# Fitting a minibinder to a DUF1330 protein

The surface this binder covers is a patch of strands and loops on a DUF1330 domain-containing protein from Mycobacteriaceae. It mixes arginines and acidic side chains with tyrosines and prolines. The binder is an 86-residue helical miniprotein.

Target sequence: MTGPDEGTFDVVVGGVHDRDEQTISRDTTLAEAEADFEEHARLVPTQHRYVQVRHSGEDGAIVKTYPATG

Starting binder: SMLLREFIEALKAYKADPSKKEELIKRAEDVIDNLPELFPVYPDPNSSEAKVQHIVLMTYNVLRRNGKIEKSILRKMISFLEKYLQ

At the start, the binder's third helix lay across target Arg49, Tyr50 and Glu21, while its second helix met target Arg19. Each variant was built on the best design so far, the baseline, and compared with it. All structures and outcomes here were predicted by computer, not measured in an experiment.

## 1. Val62Phe

Binder Val62, on helix 3, only grazed target Gln52, Arg54 and Ile62. With phenylalanine there, predicted affinity fell. The variant could not be placed reliably on the target, so the cause was unclear.

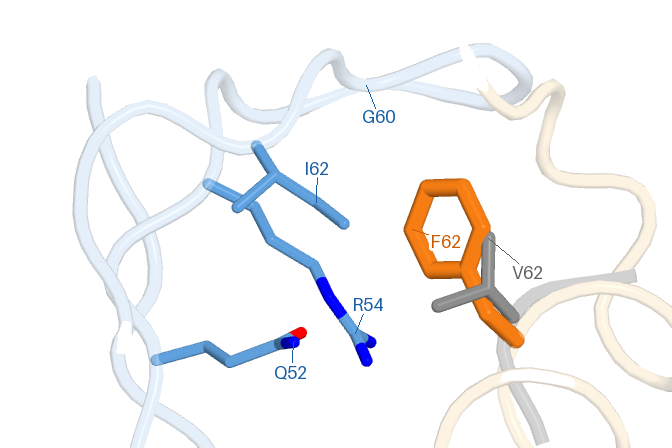
Val62Phe near target Gln52, Arg54 and Ile62, with the old side chain gray, the new one orange and target residues blue. Dashes in these pictures mark polar contacts in a single prediction; the discussion ignores those that don't recur across predictions.

## 2. Tyr42Arg and Arg65Phe

Binder Tyr42, in a loop, brushed target Pro45. Arg65, on helix 3, formed a salt bridge with target Glu21 and a hydrogen bond to Thr23. The double mutant ranked far lower. No dependable complex emerged, but phenylalanine can make neither polar contact, which may have contributed.

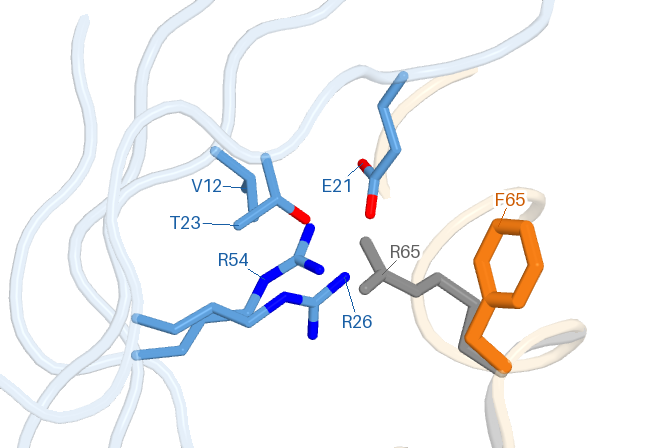
Arg65Phe laid onto the baseline pose, near target Glu21, Thr23, Arg26 and Arg54.

## 3. Arg65Lys

Besides pairing with target Glu21, binder Arg65 sat close to two like charges, target Arg26 and Arg54. Lysine raised predicted affinity, and this variant became the baseline.

Lys65 kept the salt bridge, gave up the Thr23 hydrogen bond and stood clear of both arginines. Its smaller charged group may have eased repulsion, although later models put it near them again.

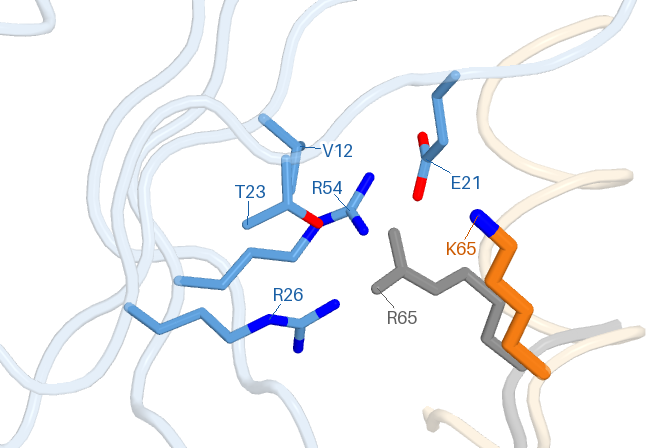
Arg65Lys among target Glu21, Thr23, Arg26 and Arg54.

## 4. Val41Glu and Gln53Asp

The binder's loop residue Val41 rested against target Val16 and Pro45, and Gln53 on helix 3 hydrogen-bonded to target Arg49. Together the mutations were expected to hurt. The pose was uncertain; a charge on a nonpolar patch or a shorter reach toward Arg49 could have been responsible.

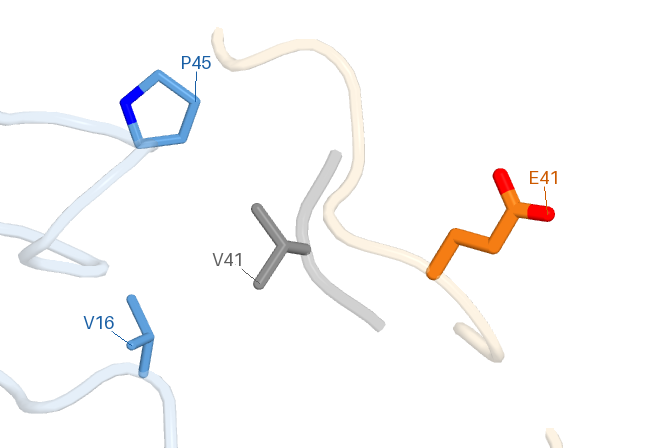
Val41Glu overlaid on the baseline pose, beside target Val16 and Pro45.

## 5. Asn66Tyr

Late in helix 3, binder Asn66 made glancing contact with target Glu58. Predicted affinity dropped sharply with tyrosine, and there was no trustworthy structure to explain why.

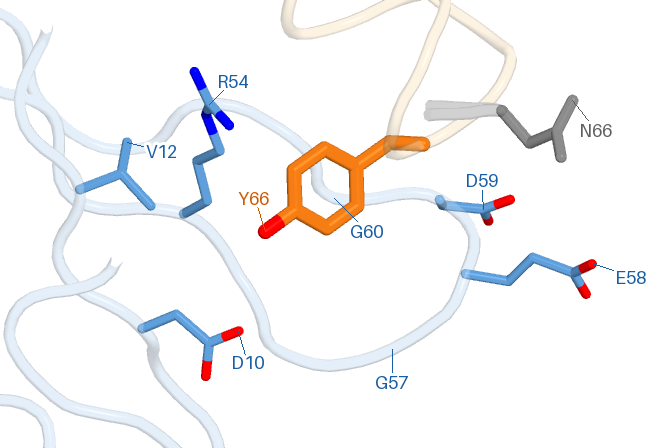
Asn66Tyr laid onto the baseline pose, near target Arg54, Glu58 and Asp59.

## 6. Asn66Tyr and Glu70Asp

The same tyrosine came with a mutation at the binder's loop residue Glu70, which lightly touched target Ile62. This pair ranked higher, and both were carried forward.

Tyr66 hydrogen-bonded to target Arg54 and lay against Arg54, Glu58, Asp59 and Gly60, a plausible home for a broad ring with a polar tip. Elsewhere, binder Val41 replaced Phe39 in a backbone hydrogen bond to target Arg49. Asp70 was the only difference from variant 5, yet it had no lasting target contact, so the contacts do not explain the reversal.

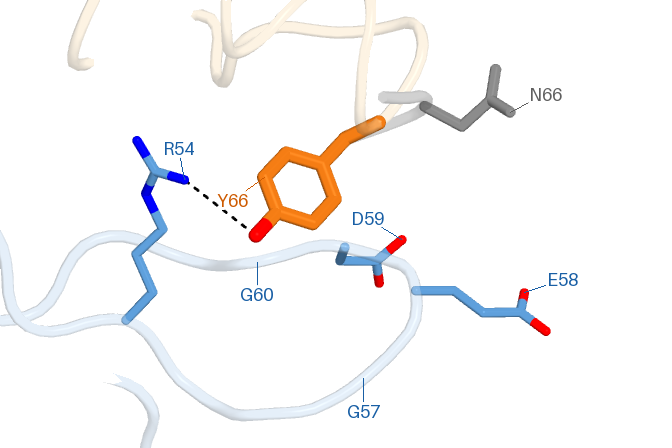
Asn66Tyr with target Arg54 and the loop from Gly57 to Gly60.

## 7. Leu4Ile, His54Leu and Val62Phe

Binder His54, on helix 3, nestled among target Tyr50, Thr65, Pro67 and Thr69, hydrogen-bonding to Gln52, Thr65 and the Pro67 backbone. Binder Leu4 lay off the interface, and Val62 skimmed target Arg54. The trio was expected to hurt badly. Without a credible pose, no single mutation could be blamed.

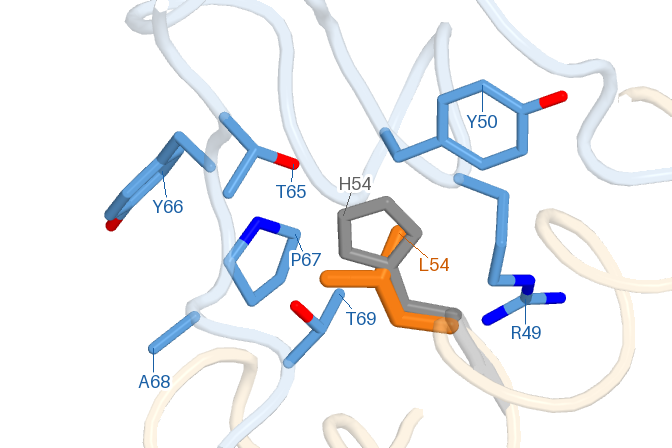
His54Leu overlaid on the baseline pose, near target Tyr50, Thr65 and Pro67.

## 8. His54Met, Leu57Asp, Lys65Arg and Tyr66Asn

This variant restored the binder's original residues at 65 and 66, replaced His54, and changed Leu57, which touched target Gly14, Arg19, Arg49 and Tyr50. It ranked far below the baseline and found no clear binding position. Burying a charge at 57 and removing the tyrosine ring were both plausible costs.

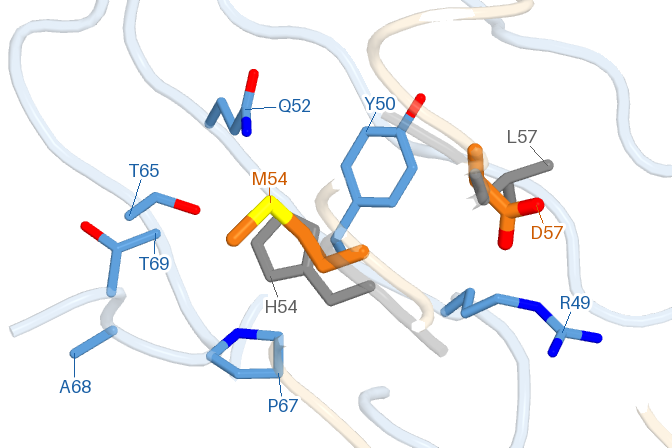
His54Met and Leu57Asp with target Arg49, Tyr50 and Pro67.

## 9. Gln53Glu and Lys76His

Binder Gln53 leaned on target Arg49 and hydrogen-bonded to it, while Lys76 on helix 4 grazed target Thr69 and Gly70. Predicted affinity fell steeply.

Glu53 formed a salt bridge with Arg49, and His76 made no stable contact. The binder's loop, however, lost hydrogen bonds from Val41 to target Arg49 and from Tyr42 to target His17. That shift, or the loss of Lys76, may have outweighed the new charge pair.

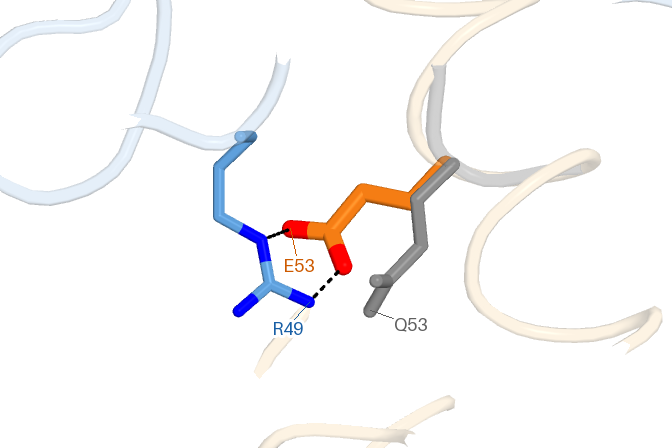
Gln53Glu beside target Arg49.

## 10. Asn61Leu and Lys68Thr

On helix 3, binder Asn61 hydrogen-bonded to target Tyr50 and the Arg19 backbone. In the following loop, Lys68 paired with target Asp59. Replacing both sent the ranking far down and left the pose unresolved. Leucine's side chain cannot hydrogen-bond and threonine has no charge, so either loss could have mattered.

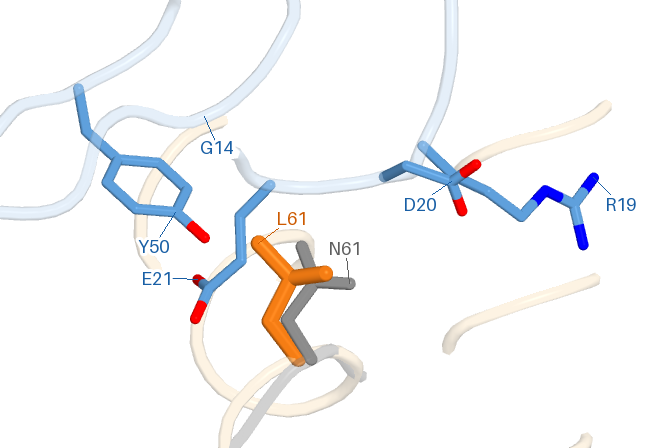
Asn61Leu laid onto the baseline pose, near target Arg19, Glu21 and Tyr50.

## 11. Ile55Arg, Met58Leu, Val62Glu and Tyr66Lys

Along the binder's third helix, Ile55 touched target Thr69, Met58 met target Tyr50 and Ile62, and Val62 and Tyr66 faced target Arg54. These mutations were expected to hurt greatly. No reliable complex formed in the prediction, perhaps because so much packing surface had become charged.

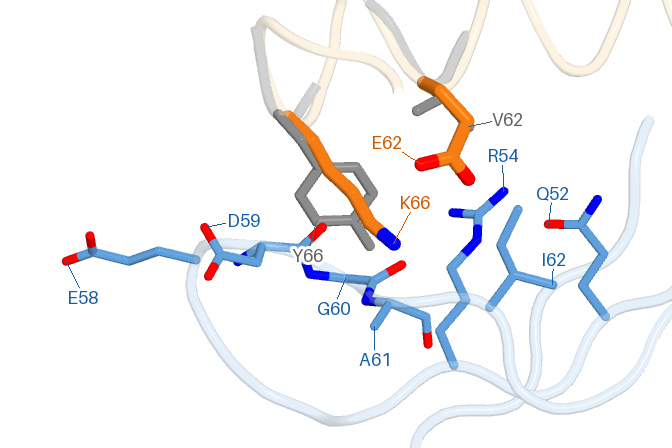
Tyr66Lys and Val62Glu overlaid on the baseline pose, near target Arg54, Asp59 and Ile62.

## 12. Ile32Met, Leu57Ser, Lys65Ser and Tyr66Asn

Binder Ile32, on helix 2, and Leu57 both pressed against target Arg19, while binder Lys65 and Tyr66 sat by target Arg54. Predicted affinity plunged. The placement was uncertain, but shrinking three helix 3 side chains probably removed useful contact.

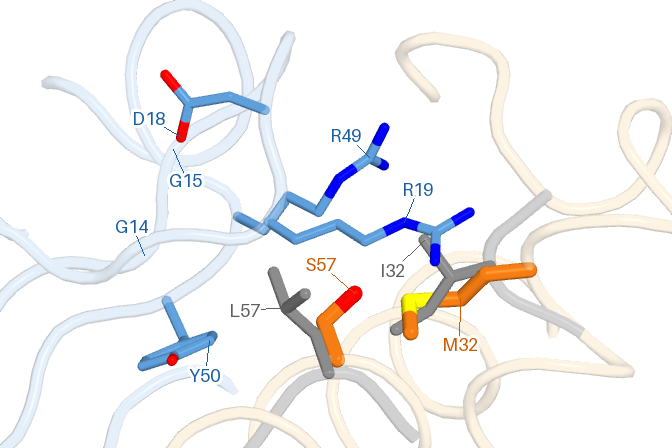
Leu57Ser and Ile32Met with target Arg19, Arg49 and Tyr50.

## 13. Glu49Asp, Gln53Glu and Val62Phe

On the binder's third helix, Glu49 had no regular partner, Gln53 hydrogen-bonded to target Arg49, and Val62 just reached target Arg54. The combination ranked higher and became the baseline.

Glu53 made a salt bridge with Arg49, Phe62 settled against target Arg54, Gly60 and Ile62, and Asp49 stayed off the interface. Binder Asn61 also gained a hydrogen bond to the backbone of target Glu21. The charge pair and added packing may have helped, but Glu53 and Phe62 had each appeared in lower-ranked variants, so any benefit seemed to depend on context.

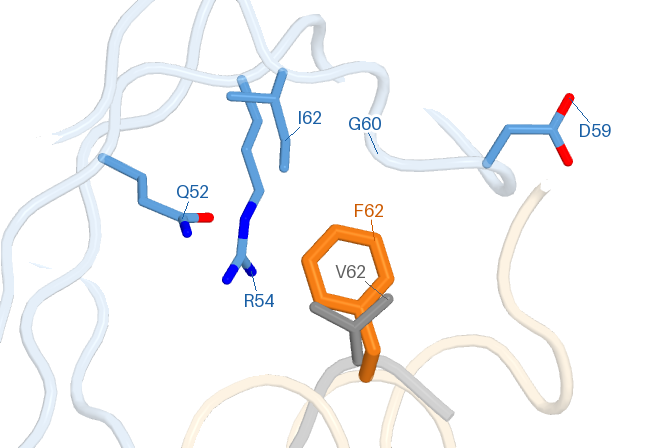
Val62Phe with target Arg54, Gly60 and Ile62.

## 14. Glu53Asp

Binder Glu53 both lay along target Arg49 and paired with its charge. Shortening it by one carbon lowered predicted affinity a great deal.

Asp53 kept the salt bridge but not the packing, and binder Val41 lost its backbone hydrogen bond to Arg49. This suggests that length mattered here, and that charge alone was not enough.

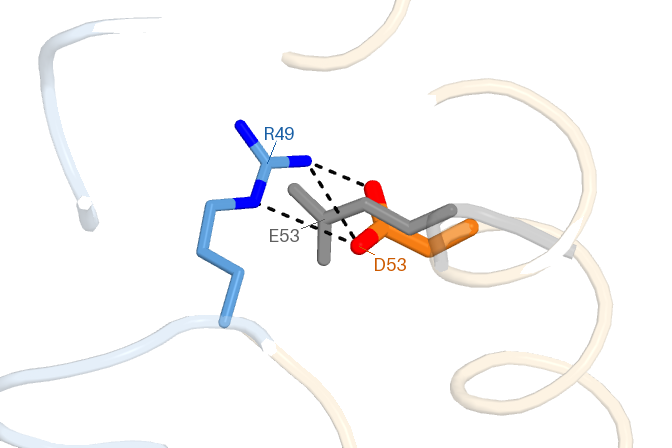
Glu53Asp next to target Arg49.

## 15. Asn46Phe and Lys65Arg

The binder's loop residue Asn46 brushed target Tyr66, and Lys65 formed a salt bridge with target Glu21. The variant ranked much lower.

Phe46 packed against the target's tyrosine. Arg65 kept the bridge and hydrogen-bonded to target Thr23, but approached target Arg26 as well as Arg54. Repulsion would fit with variant 3, though the effect of Phe46 could not be separated.

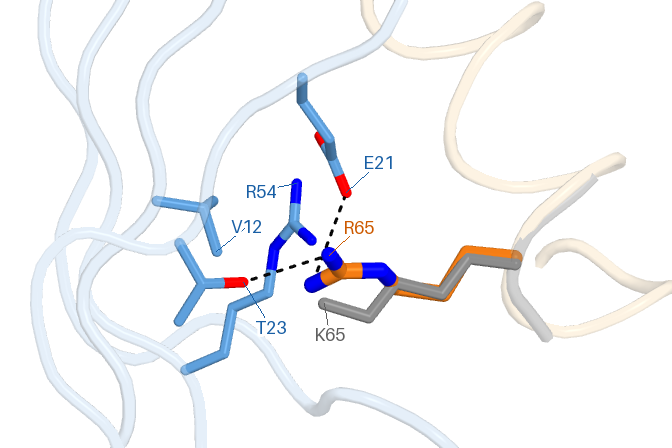
Lys65Arg near target Glu21, Thr23 and Arg54.

## 16. Glu53Gln and Arg64Ser

Binder Glu53 and Arg64, both on helix 3, formed salt bridges with target Arg49 and Asp20, respectively. Neutralizing them was expected to hurt severely. No convincing pose remained, and the missing charge pairs were a likely reason.

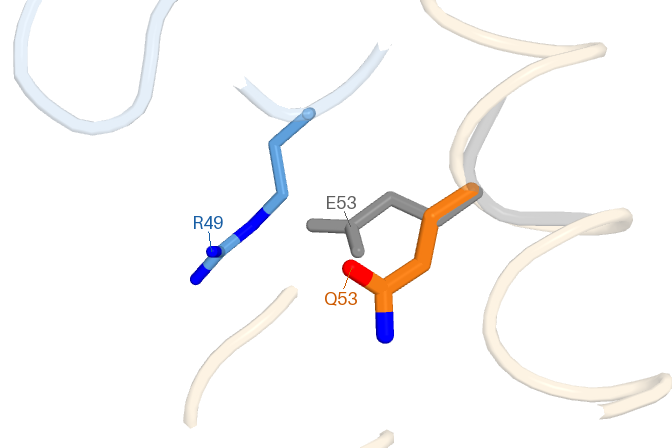
Glu53Gln laid onto the baseline pose, beside target Arg49.

## 17. Val41Pro, His54Leu, Asp70Ser and Ile73Leu

Binder Val41 bonded through its backbone to target Arg49, and His54 hydrogen-bonded to target Gln52 and the Pro67 backbone. Binder Asp70 had no steady partner, while Ile73 on helix 4 grazed target Ile62. Predicted affinity rose, and all four mutations were kept.

Leu54 sat against target Tyr50 and Pro67, and Leu73 made fuller contact with Ile62. Pro41 only skimmed Arg49, and Ser70 stayed free. Nonpolar packing may have made up for the lost hydrogen bonds, but no mutation was isolated, and Leu54 had also been part of the much lower-ranked variant 7.

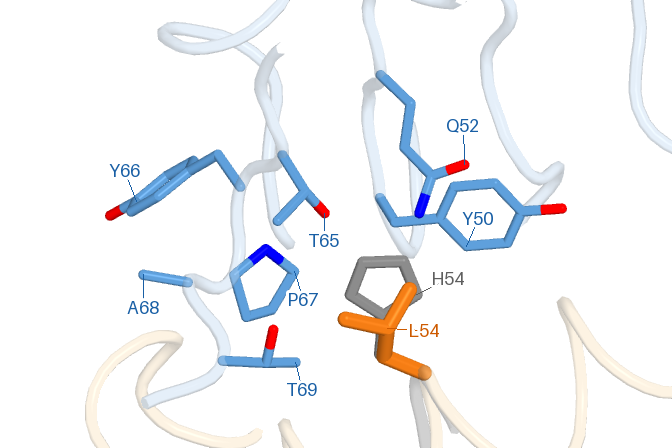
His54Leu among target Tyr50, Gln52, Thr65 and Pro67.

## The resulting design

Variant 17 was the best overall, ranking far above the start with a confidently predicted interface. It carried Val41Pro, Glu49Asp, Gln53Glu, His54Leu, Val62Phe, Arg65Lys, Asn66Tyr, Glu70Ser and Ile73Leu.

Final binder: SMLLREFIEALKAYKADPSKKEELIKRAEDVIDNLPELFPPYPDPNSSDAKVELIVLMTYNFLRKYGKISKSLLRKMISFLEKYLQ

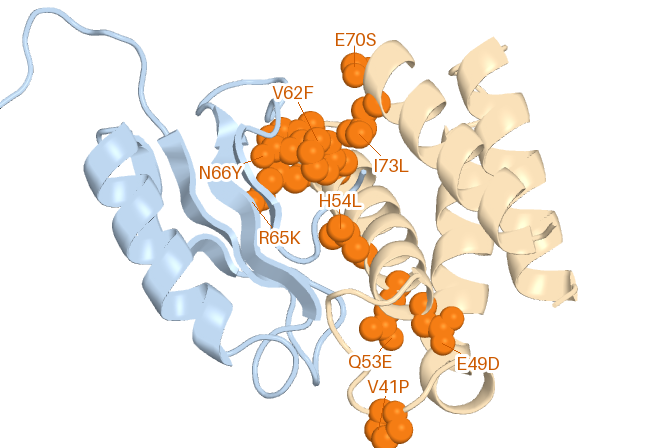
The final complex, with the target pale blue, the binder pale orange and side chains that differ from the start as orange spheres.

## What this target wants from a binder

The predictions favored an interface carried by helix 3, with charged side chains of particular shapes: glutamate over aspartate at binder position 53, facing target Arg49, and lysine over arginine at 65, facing target Glu21. The best design also retained binder Asn61 for hydrogen bonds to the target backbone and Tyr50, and Lys68 opposite target Asp59. Binder Glu29, Ile32, Asp33 and Tyr60 surrounded target Arg19, though none was tested alone.

For packing, the favored design put leucines at 54 and 57 against target Tyr50, Phe62 and Leu73 against target Ile62, and Tyr66 by target Arg54 and its neighboring acidic loop. The aromatic rings at 62 and 66 were favored only alongside other mutations, and each ranked lower when introduced alone.

The predictions disfavored combinations that put charges at packing positions, shrank Leu57 and Tyr66, or stripped the polar groups from positions 61, 64, 65 and 68.